The starting design is a 74-residue minibinder with two main helices joined by a loop. Its target is a DUF3347 domain-containing protein from Emticicia, possibly just one domain of it. At the outset, the model cannot place the binder on the target with any confidence.

Target: MKTIKHTIILIAFFASNTFAQNGKFDKIDAITANQVNTLINSYYAIKDALVATDGSKASIEAKNFLAKLDVIDQSKMTTEQKFFFKPLNERMSSDAKHISENKDPEHQREHFRELSTNMVSLIKAFGNTEDSFVQYCPMVKKSWLSNNKAIKNPYYGNKMLNCGKVTEIISKK

Starting design: DKEEEEEDFKEQFKFLVKMRKDIKEKVKNGEISKKEYRKEMKEFRKMYKRFLKDLKKAGNFGLLPLFIFLMKLV

The two are predicted to dock like this:
Amino acid sequence: MKTIKHTIILIAFFASNTFAQNGKFDKIDAITANQVNTLINSYYAIKDALVATDGSKASIEAKNFLAKLDVIDQSKMTTEQKFFFKPLNERMSSDAKHISENKDPEHQREHFRELSTNMVSLIKAFGNTEDSFVQYCPMVKKSWLSNNKAIKNPYYGNKMLNCGKVTEIISKK
Amino acid sequence: DKEEEEEDFKEQFKFLVKMRKDIKEKVKNGEISKKEYRKEMKEFRKMYKRFLKDLKKAGNFGLLPLFIFLMKLV
């Protein structure tokens, strides 16, 4: 019951309807899908750096994320997909830029919270080739996305490594 | 809903207890210095204060004195 309620609330908050689930766009160009998967993998590298409280590595991986975001070919998107993607692109670019420019992990984690929210929206719309786990930290009341079911908290690192729970599984496409 | 909010507070409290215990264990075992201990305990107290404010705002009067009492034991 609680898991279903949390899933519904989360989906409704982002989509304003009961259908906002994985694969919102039925037909994604294969090149776009591959570029989105590459972007998601670079997001996981930022996450892992923050789990390790490694601000220098998080900065480097955020630069890589920005490069992967910049090469996504929007010409392969439908008008509807572009409309969805453009505001996400702007927000993700802004947060990743802040992570790349300031090596203080606490500053980076503030932006990573927002980056994670937008990554969840991106995956739910465009899909992923691997299962993804939405994980929730009750202390900051924010989620992150992981490729691993095991909880390793990027907002606290070793201070609270196992703080969190899986709240949603976004199945692969 | 009130029951989901209560469970969220109980989960937050559990992690705060673990955080405080871990900080104390690390300084006891020499894994962190006394300076690092003071810095980590300051951050813990800031998080715990925020947790108590949130709990008071939620009107969860039965949990508040219990959590305060239990944290003193840690």
């Amino acid at each position: 019951m609680k898991t279903i309620k949390h899933t519904i609330i989360l989906i409704a908050f982002f989509a304003s309807n009961t259908f906002a689930q994985n694969g919102k766009f039925d037909k994604i160009d294969a090149i776009t899908a591959n570029q989105v998967n590459t972007l998601i993998n670079s997001y996981y590298a930022i996450k892992d750096a923050l789990v390790a409280t490694d601000g220098s590595k998080a900065s480097i991986e955020a630069k890589n994320f920005l490069a992967k975001l910049d090469v996504i070919d929007q010409s392969k998107m439908t008008t509807e997909q572009k409309f969805f993607f453009k505001p996400l692109n702007e927000r993700m670019s802004s947060d990743a830029k802040h992570i790349s420019e300031n090596k203080d992990p606490e500053h980076q984690r503030e932006h990573f919270r927002e980056l994670s929210t937008n990554m969840v929206s991106l995956i739910k719309a465009f899909g992923n080739t691997e299962d993804s786990f939405v994980q929730y930290c009750p202390m900051v009341k924010k989620s992150w996305l992981s490729n691993n079911k095991a909880i390793k908290n990027p907002y606290y690192g070793n201070k609270m490594l196992n703080c969190g729970k899986v709240t949603e599984i976004i199945s692969k496409k | 809903d009130k029951e989901e909010e209560e469970e969220d507070f109980k989960e937050q409290f559990k992690f705060l207890v673990k955080m405080r215990k871990d900080i104390k264990e690390k300084v006891k075992n020499g894994e962190i210095s006394k300076k690092e201990y003071r810095k980590e305990m300051k951050e813990f107290r800031k998080m715990y204060k925020r947790f108590l404010k949130d709990l008071k705002k939620a009107g969860n009067f039965g949990l508040l004195p219990l959590f305060i009492f239990l944290m003193k034991l840690v």

All structures and binding effects described here are computed, not measured.

## Trial 1: E40D

E40D shortens an acidic side chain in the binder's second helix, where no contacts can yet be assigned. By the model's reckoning, the variant is about as good a binder as the starting design. Its placement is still uncertain, and the starting design remains the running best.

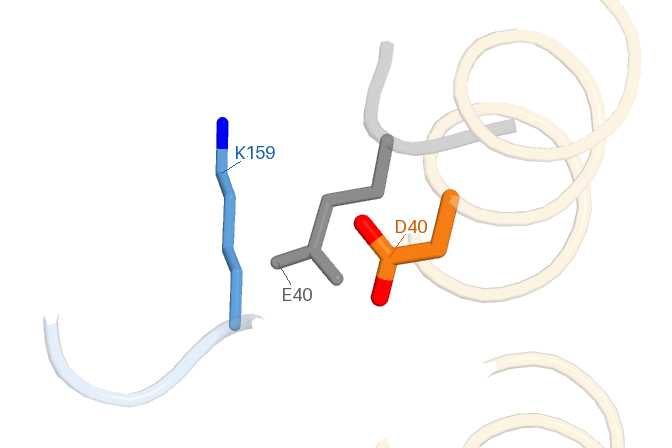
E40D near target K159, with the old side chain in gray, the new one in orange and target residues in blue. Dashes in these pictures mark polar contacts in a single prediction; the description keeps to bonds found in a majority of the models.

## Trial 2: D8H+E40I

D8H+E40I removes an acid from each helix, neither with a known partner. In this variant, the predicted interaction with the target is weakened. No reliable pose emerges to explain why, and both changes are dropped.

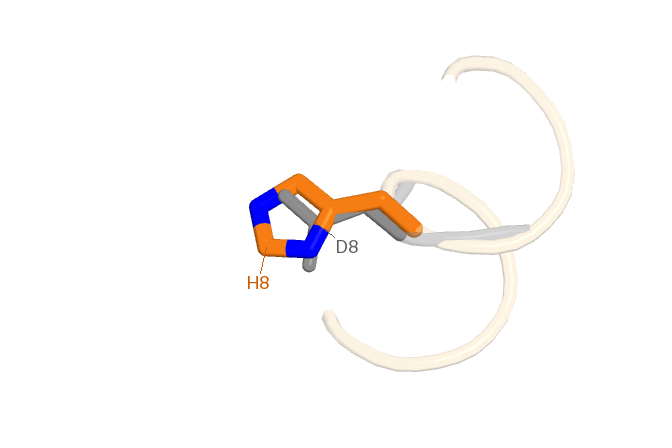
D8H, with no target residue near enough to draw.

## Trial 3: E11D+Q12F

E11D+Q12F shortens an acid and adds an aromatic ring at adjacent first-helix positions, again without established contacts. Versus the running best, the variant is probably the weaker binder. It too lacks a settled position, so the cause is unclear and neither change is kept.

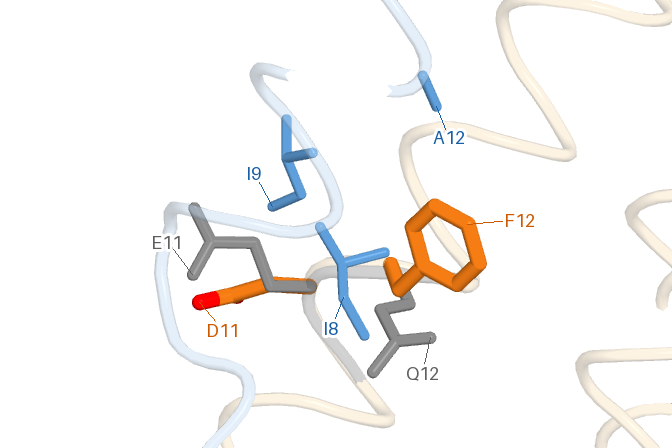
Q12F and E11D with target I8, I9 and A12.

## Trial 4: D8W+M19F

D8W+M19F puts two aromatic residues on the first helix, replacing an acid and a flexible methionine that have no defined contacts. With these changes, the binder may well bind the target more avidly, according to the model.

A credible pose now appears. W8 lies against target P138, G164 and K165, while F19 rests on target K159 and M160. Broad rings suit proline, exposed backbone and the hydrocarbon parts of lysine and methionine, so these two plausibly anchor the helix. Their separate shares are unknown, and both enter the running best.

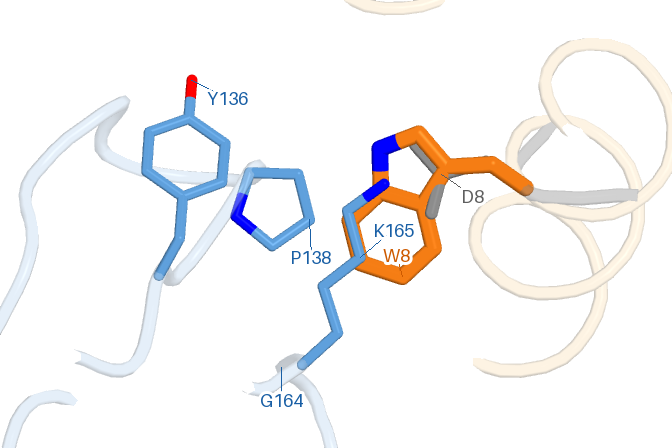
D8W with target Y136, P138, G164 and K165.

## Trial 5: Y37F

Y37F removes a hydroxyl from a second-helix residue that makes no consistent contact with the target. Assuming the binder acquires Y37F, the complex is predicted to be much less stable. The pose becomes unreliable, which the contacts do not explain. The hydroxyl may matter within the binder itself, and Y37 stays.

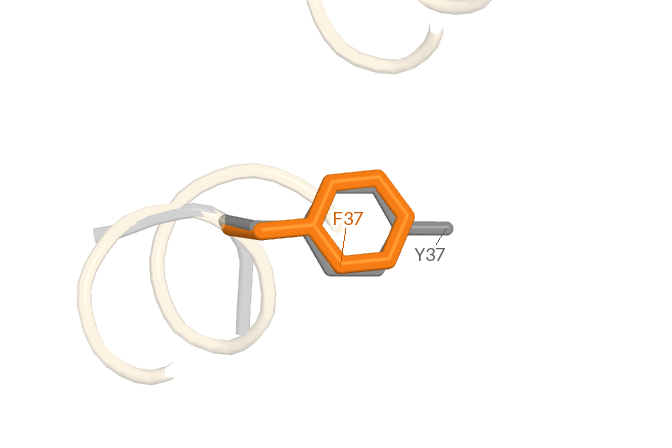
Y37F, with no target residue within drawing range.

## Trial 6: W8Q+R50W

W8Q+R50W replaces the ring lying on target P138, G164 and K165, along with a second-helix arginine pressed against the similarly charged target K141. The model says this greatly weakens the interface.

The binder no longer docks convincingly. Losing the tryptophan's broad surface is a likely cause, though bulk at position 50 could also interfere. Both changes are discarded.

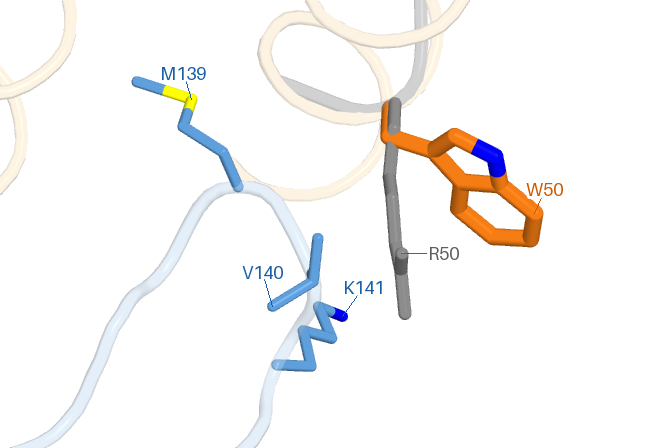
R50W with target M139, V140 and K141.

## Trial 7: M47A

M47A trims a second-helix methionine that touches target M139, Y156 and M160. By the model's reckoning, the variant is a far weaker binder than the running best. No dependable pose remains, suggesting that this version of the binder relies on the methionine's hydrophobic contacts. M47 stays.

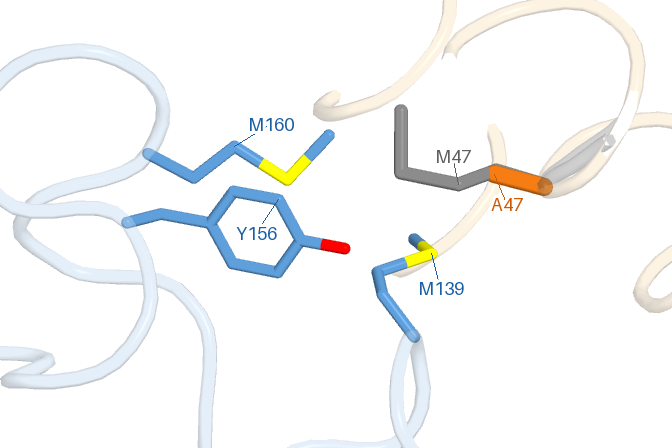
M47A with target M139, Y156 and M160.

## Trial 8: L16I+D54E

L16I+D54E reshapes a first-helix leucine resting on target M139 and lengthens a second-helix acid that forms a salt bridge with target K141. The predicted interaction is sharply weakened, and the pose is lost.

Both changes preserve chemistry but alter geometry: isoleucine branches nearer the backbone, and glutamate carries its charge farther out. Either could spoil a close fit, and neither is kept.

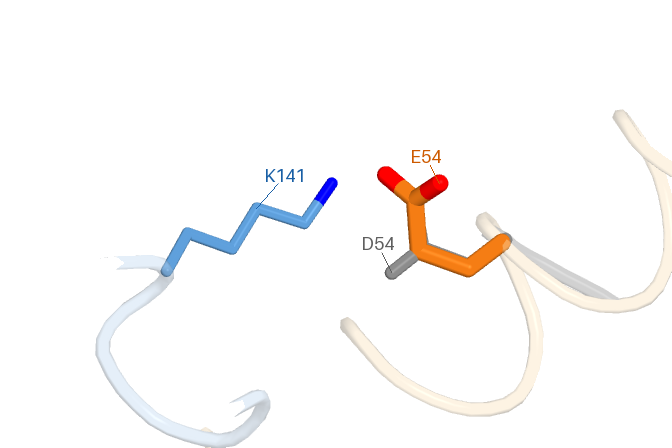
D54E with target K141.

## Trial 9: Q12H+K39V

Q12H+K39V changes a glutamine lying against target P138 and M139, and a second-helix lysine paired with target E106. Versus the running best, the variant is probably a much weaker binder.

Its placement turns uncertain. Valine cannot form the salt bridge and is less comfortable in a helix, while histidine may fit poorly where glutamine sits. The effects cannot be separated, and both changes are dropped.

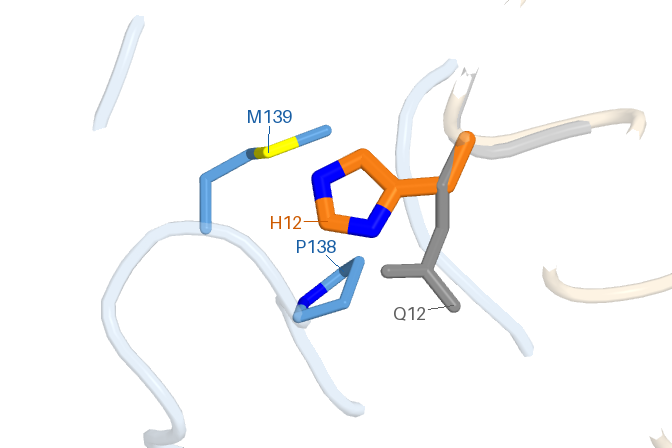
Q12H with target P138 and M139.

## Trial 10: F15L+F19Y

F15L+F19Y alters two first-helix rings, F15 on target N162 and C163, and F19 on target K159 and M160. With this pair, the binder is expected to bind less avidly.

There is no trustworthy pose to inspect. Leucine offers less flat surface and tyrosine adds a polar group, either of which might disturb packing on this target loop. Both phenylalanines stay.

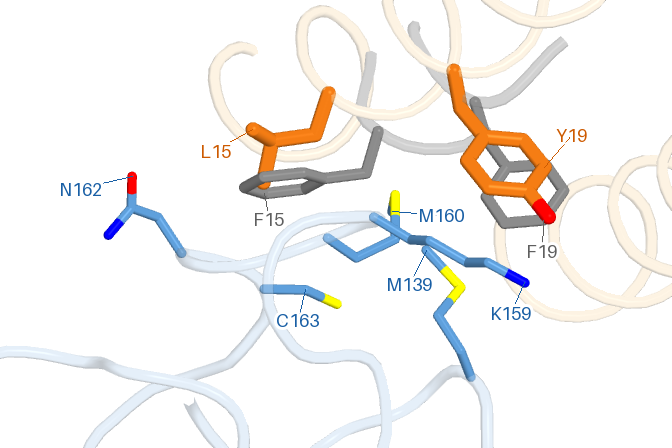
F15L and F19Y with target M139, K159, M160, N162 and C163.

## Trial 11: S33G+R50N

S33G+R50N changes a serine in the binder's loop, which has no lasting target contact, and the arginine beside target K141. With both in place, the complex is predicted to be much more stable.

Neither new residue touches the target consistently in this model. Removing a positive charge next to K141 probably relieves repulsion, although glycine may also ease the turn between the helices. The pair joins the running best.

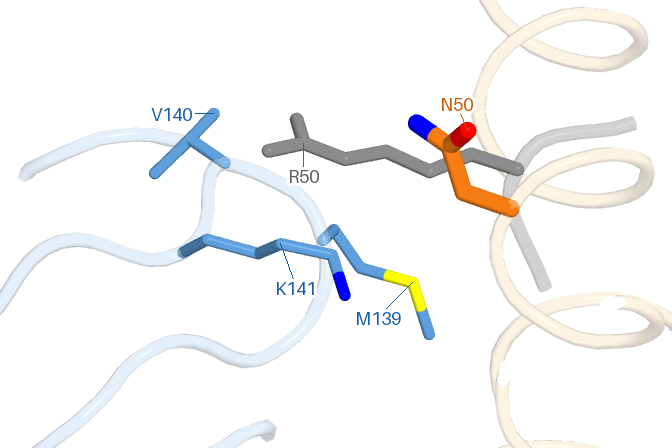
R50N with target M139, V140 and K141.

## Trial 12: F19W+M47I

F19W+M47I enlarges the ring on target K159 and M160 and puts a branched residue in place of the methionine touching target M139, Y156 and M160. The model says this weakens the interface.

W19 adds contact with Y156, but I47 reaches only M139. Binder E43 loses a hydrogen bond to target Y156 and comes near the like-charged target E106. The new shapes may shift the helices unfavorably, and neither change is kept.

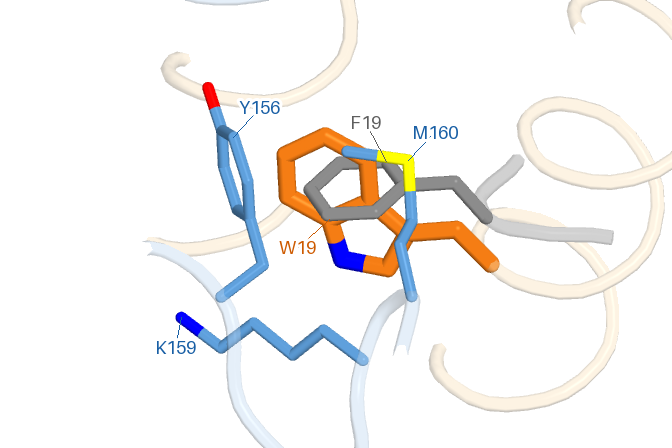
F19W with target Y156, K159 and M160.

## Trial 13: M47A

M47A now meets a binder carrying G33 and N50, in which the methionine still touches target M139, Y156 and M160. By the model's reckoning, the variant is a far stronger binder than the running best, which it replaces.

A47 touches only M139, and binder E43 loses its hydrogen bond to Y156. However, binder W8 and Q12 both gain hydrogen bonds to the backbone of target G164, and binder L16 reaches target M160. The smaller residue seems to let the first helix settle closer. Since trial 7 gives the opposite result, the value of M47A apparently depends on S33G+R50N.

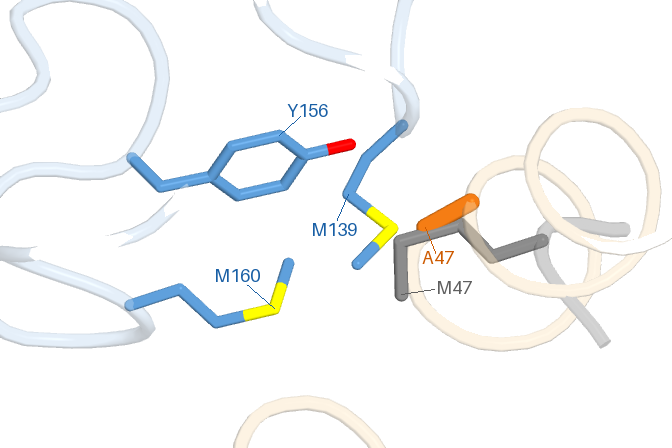
M47A with target M139, Y156 and M160.

## Trial 14: W8F+A47G

W8F+A47G shrinks the tryptophan that covers target P138, G164 and K165 and hydrogen-bonds to G164, and strips away the methyl group touching target M139. The predicted interaction is greatly weakened.

The binder adopts a different pose, with F8 on target M139 and C163 and G47 only grazing target Y156 and M160. Phenylalanine cannot donate the hydrogen bond, and glycine may loosen the helix. Both changes are dropped.

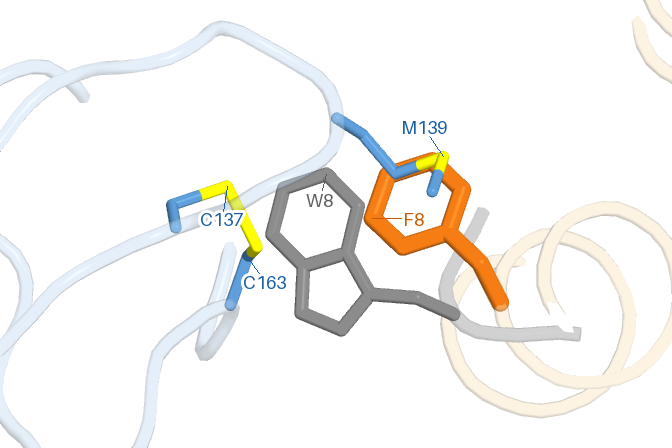
W8F with target C137, M139 and C163.

## Trial 15: W8F+F15E

W8F+F15E combines the smaller ring at the P138 patch with an acid in place of the phenylalanine on target M160, N162 and C163. Versus the running best, the variant is probably the weaker binder.

F8 keeps the tryptophan's packing partners but lacks its hydrogen bond, and E15 no longer reaches C163. Either loss could contribute, and a new contact between binder D54 and target P138 apparently does not compensate. The running best stands.

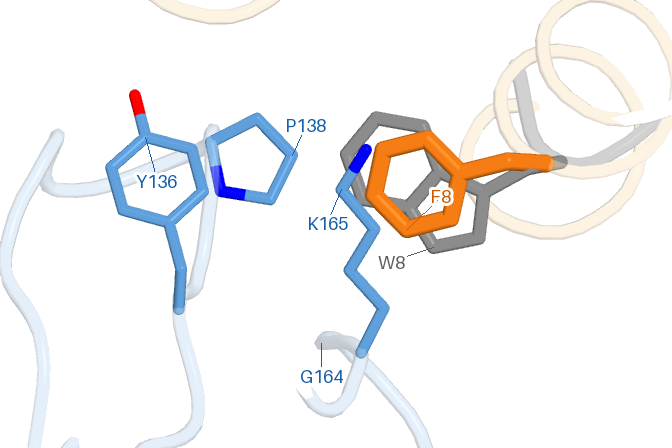
W8F with target Y136, P138, G164 and K165.

## Trial 16: W8F

W8F alone replaces the tryptophan that packs against target P138, G164 and K165 and bonds to the G164 backbone. With this change, the binder is expected to bind less avidly.

F8 touches the same residues and D54 again meets P138, but the ring's hydrogen bond is gone. This points to the tryptophan's NH group, and perhaps its larger surface, as valuable, so W8 stays. W8F could account for trial 15 by itself, while the steeper fall in trial 14 implicates A47G.

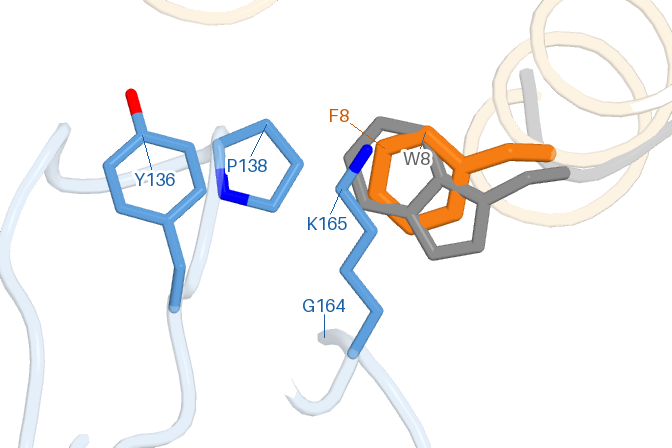
W8F with target Y136, P138, G164 and K165.

## The resulting design

The best design overall comes from trial 13 and carries D8W+M19F+S33G+M47A+R50N. It has a confidently modelled interface and is predicted to bind far better than the starting design.

Final design: DKEEEEEWFKEQFKFLVKFRKDIKEKVKNGEIGKKEYRKEMKEFRKAYKNFLKDLKKAGNFGLLPLFIFLMKLV

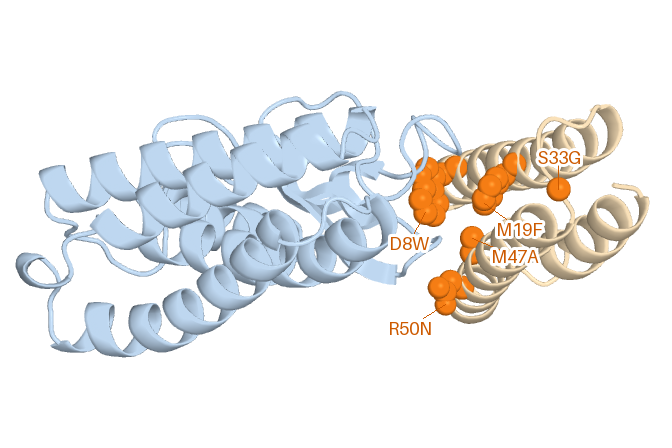
The final complex, with the target in pale blue, the binder in pale orange and the changed side chains as orange spheres.

## What this target wants

The predictions favor a binder that covers the target's loops around P138–M139 and K159–G164. On the first helix, they favor tryptophan at position 8 for packing and hydrogen bonding, with Q12 also bonding to the backbone of target G164. Binder F15, L16 and F19 supply hydrophobic surface around target M160.

On the second helix, binder A47 and F51 meet target M139, as does N50, which hydrogen-bonds to its backbone in the final model. Complementary charges surround this center: binder K39 pairs with target E106, E40 and E43 with target K159, and D54 with target K141. Alanine is favored at position 47, but only once G33 and N50 are present.

The predictions argue against phenylalanine at positions 8 and 37 and, less directly, against glycine at 47 and arginine at 50. Binder K57 still leaves a positive charge near target K141, and changing it is untested.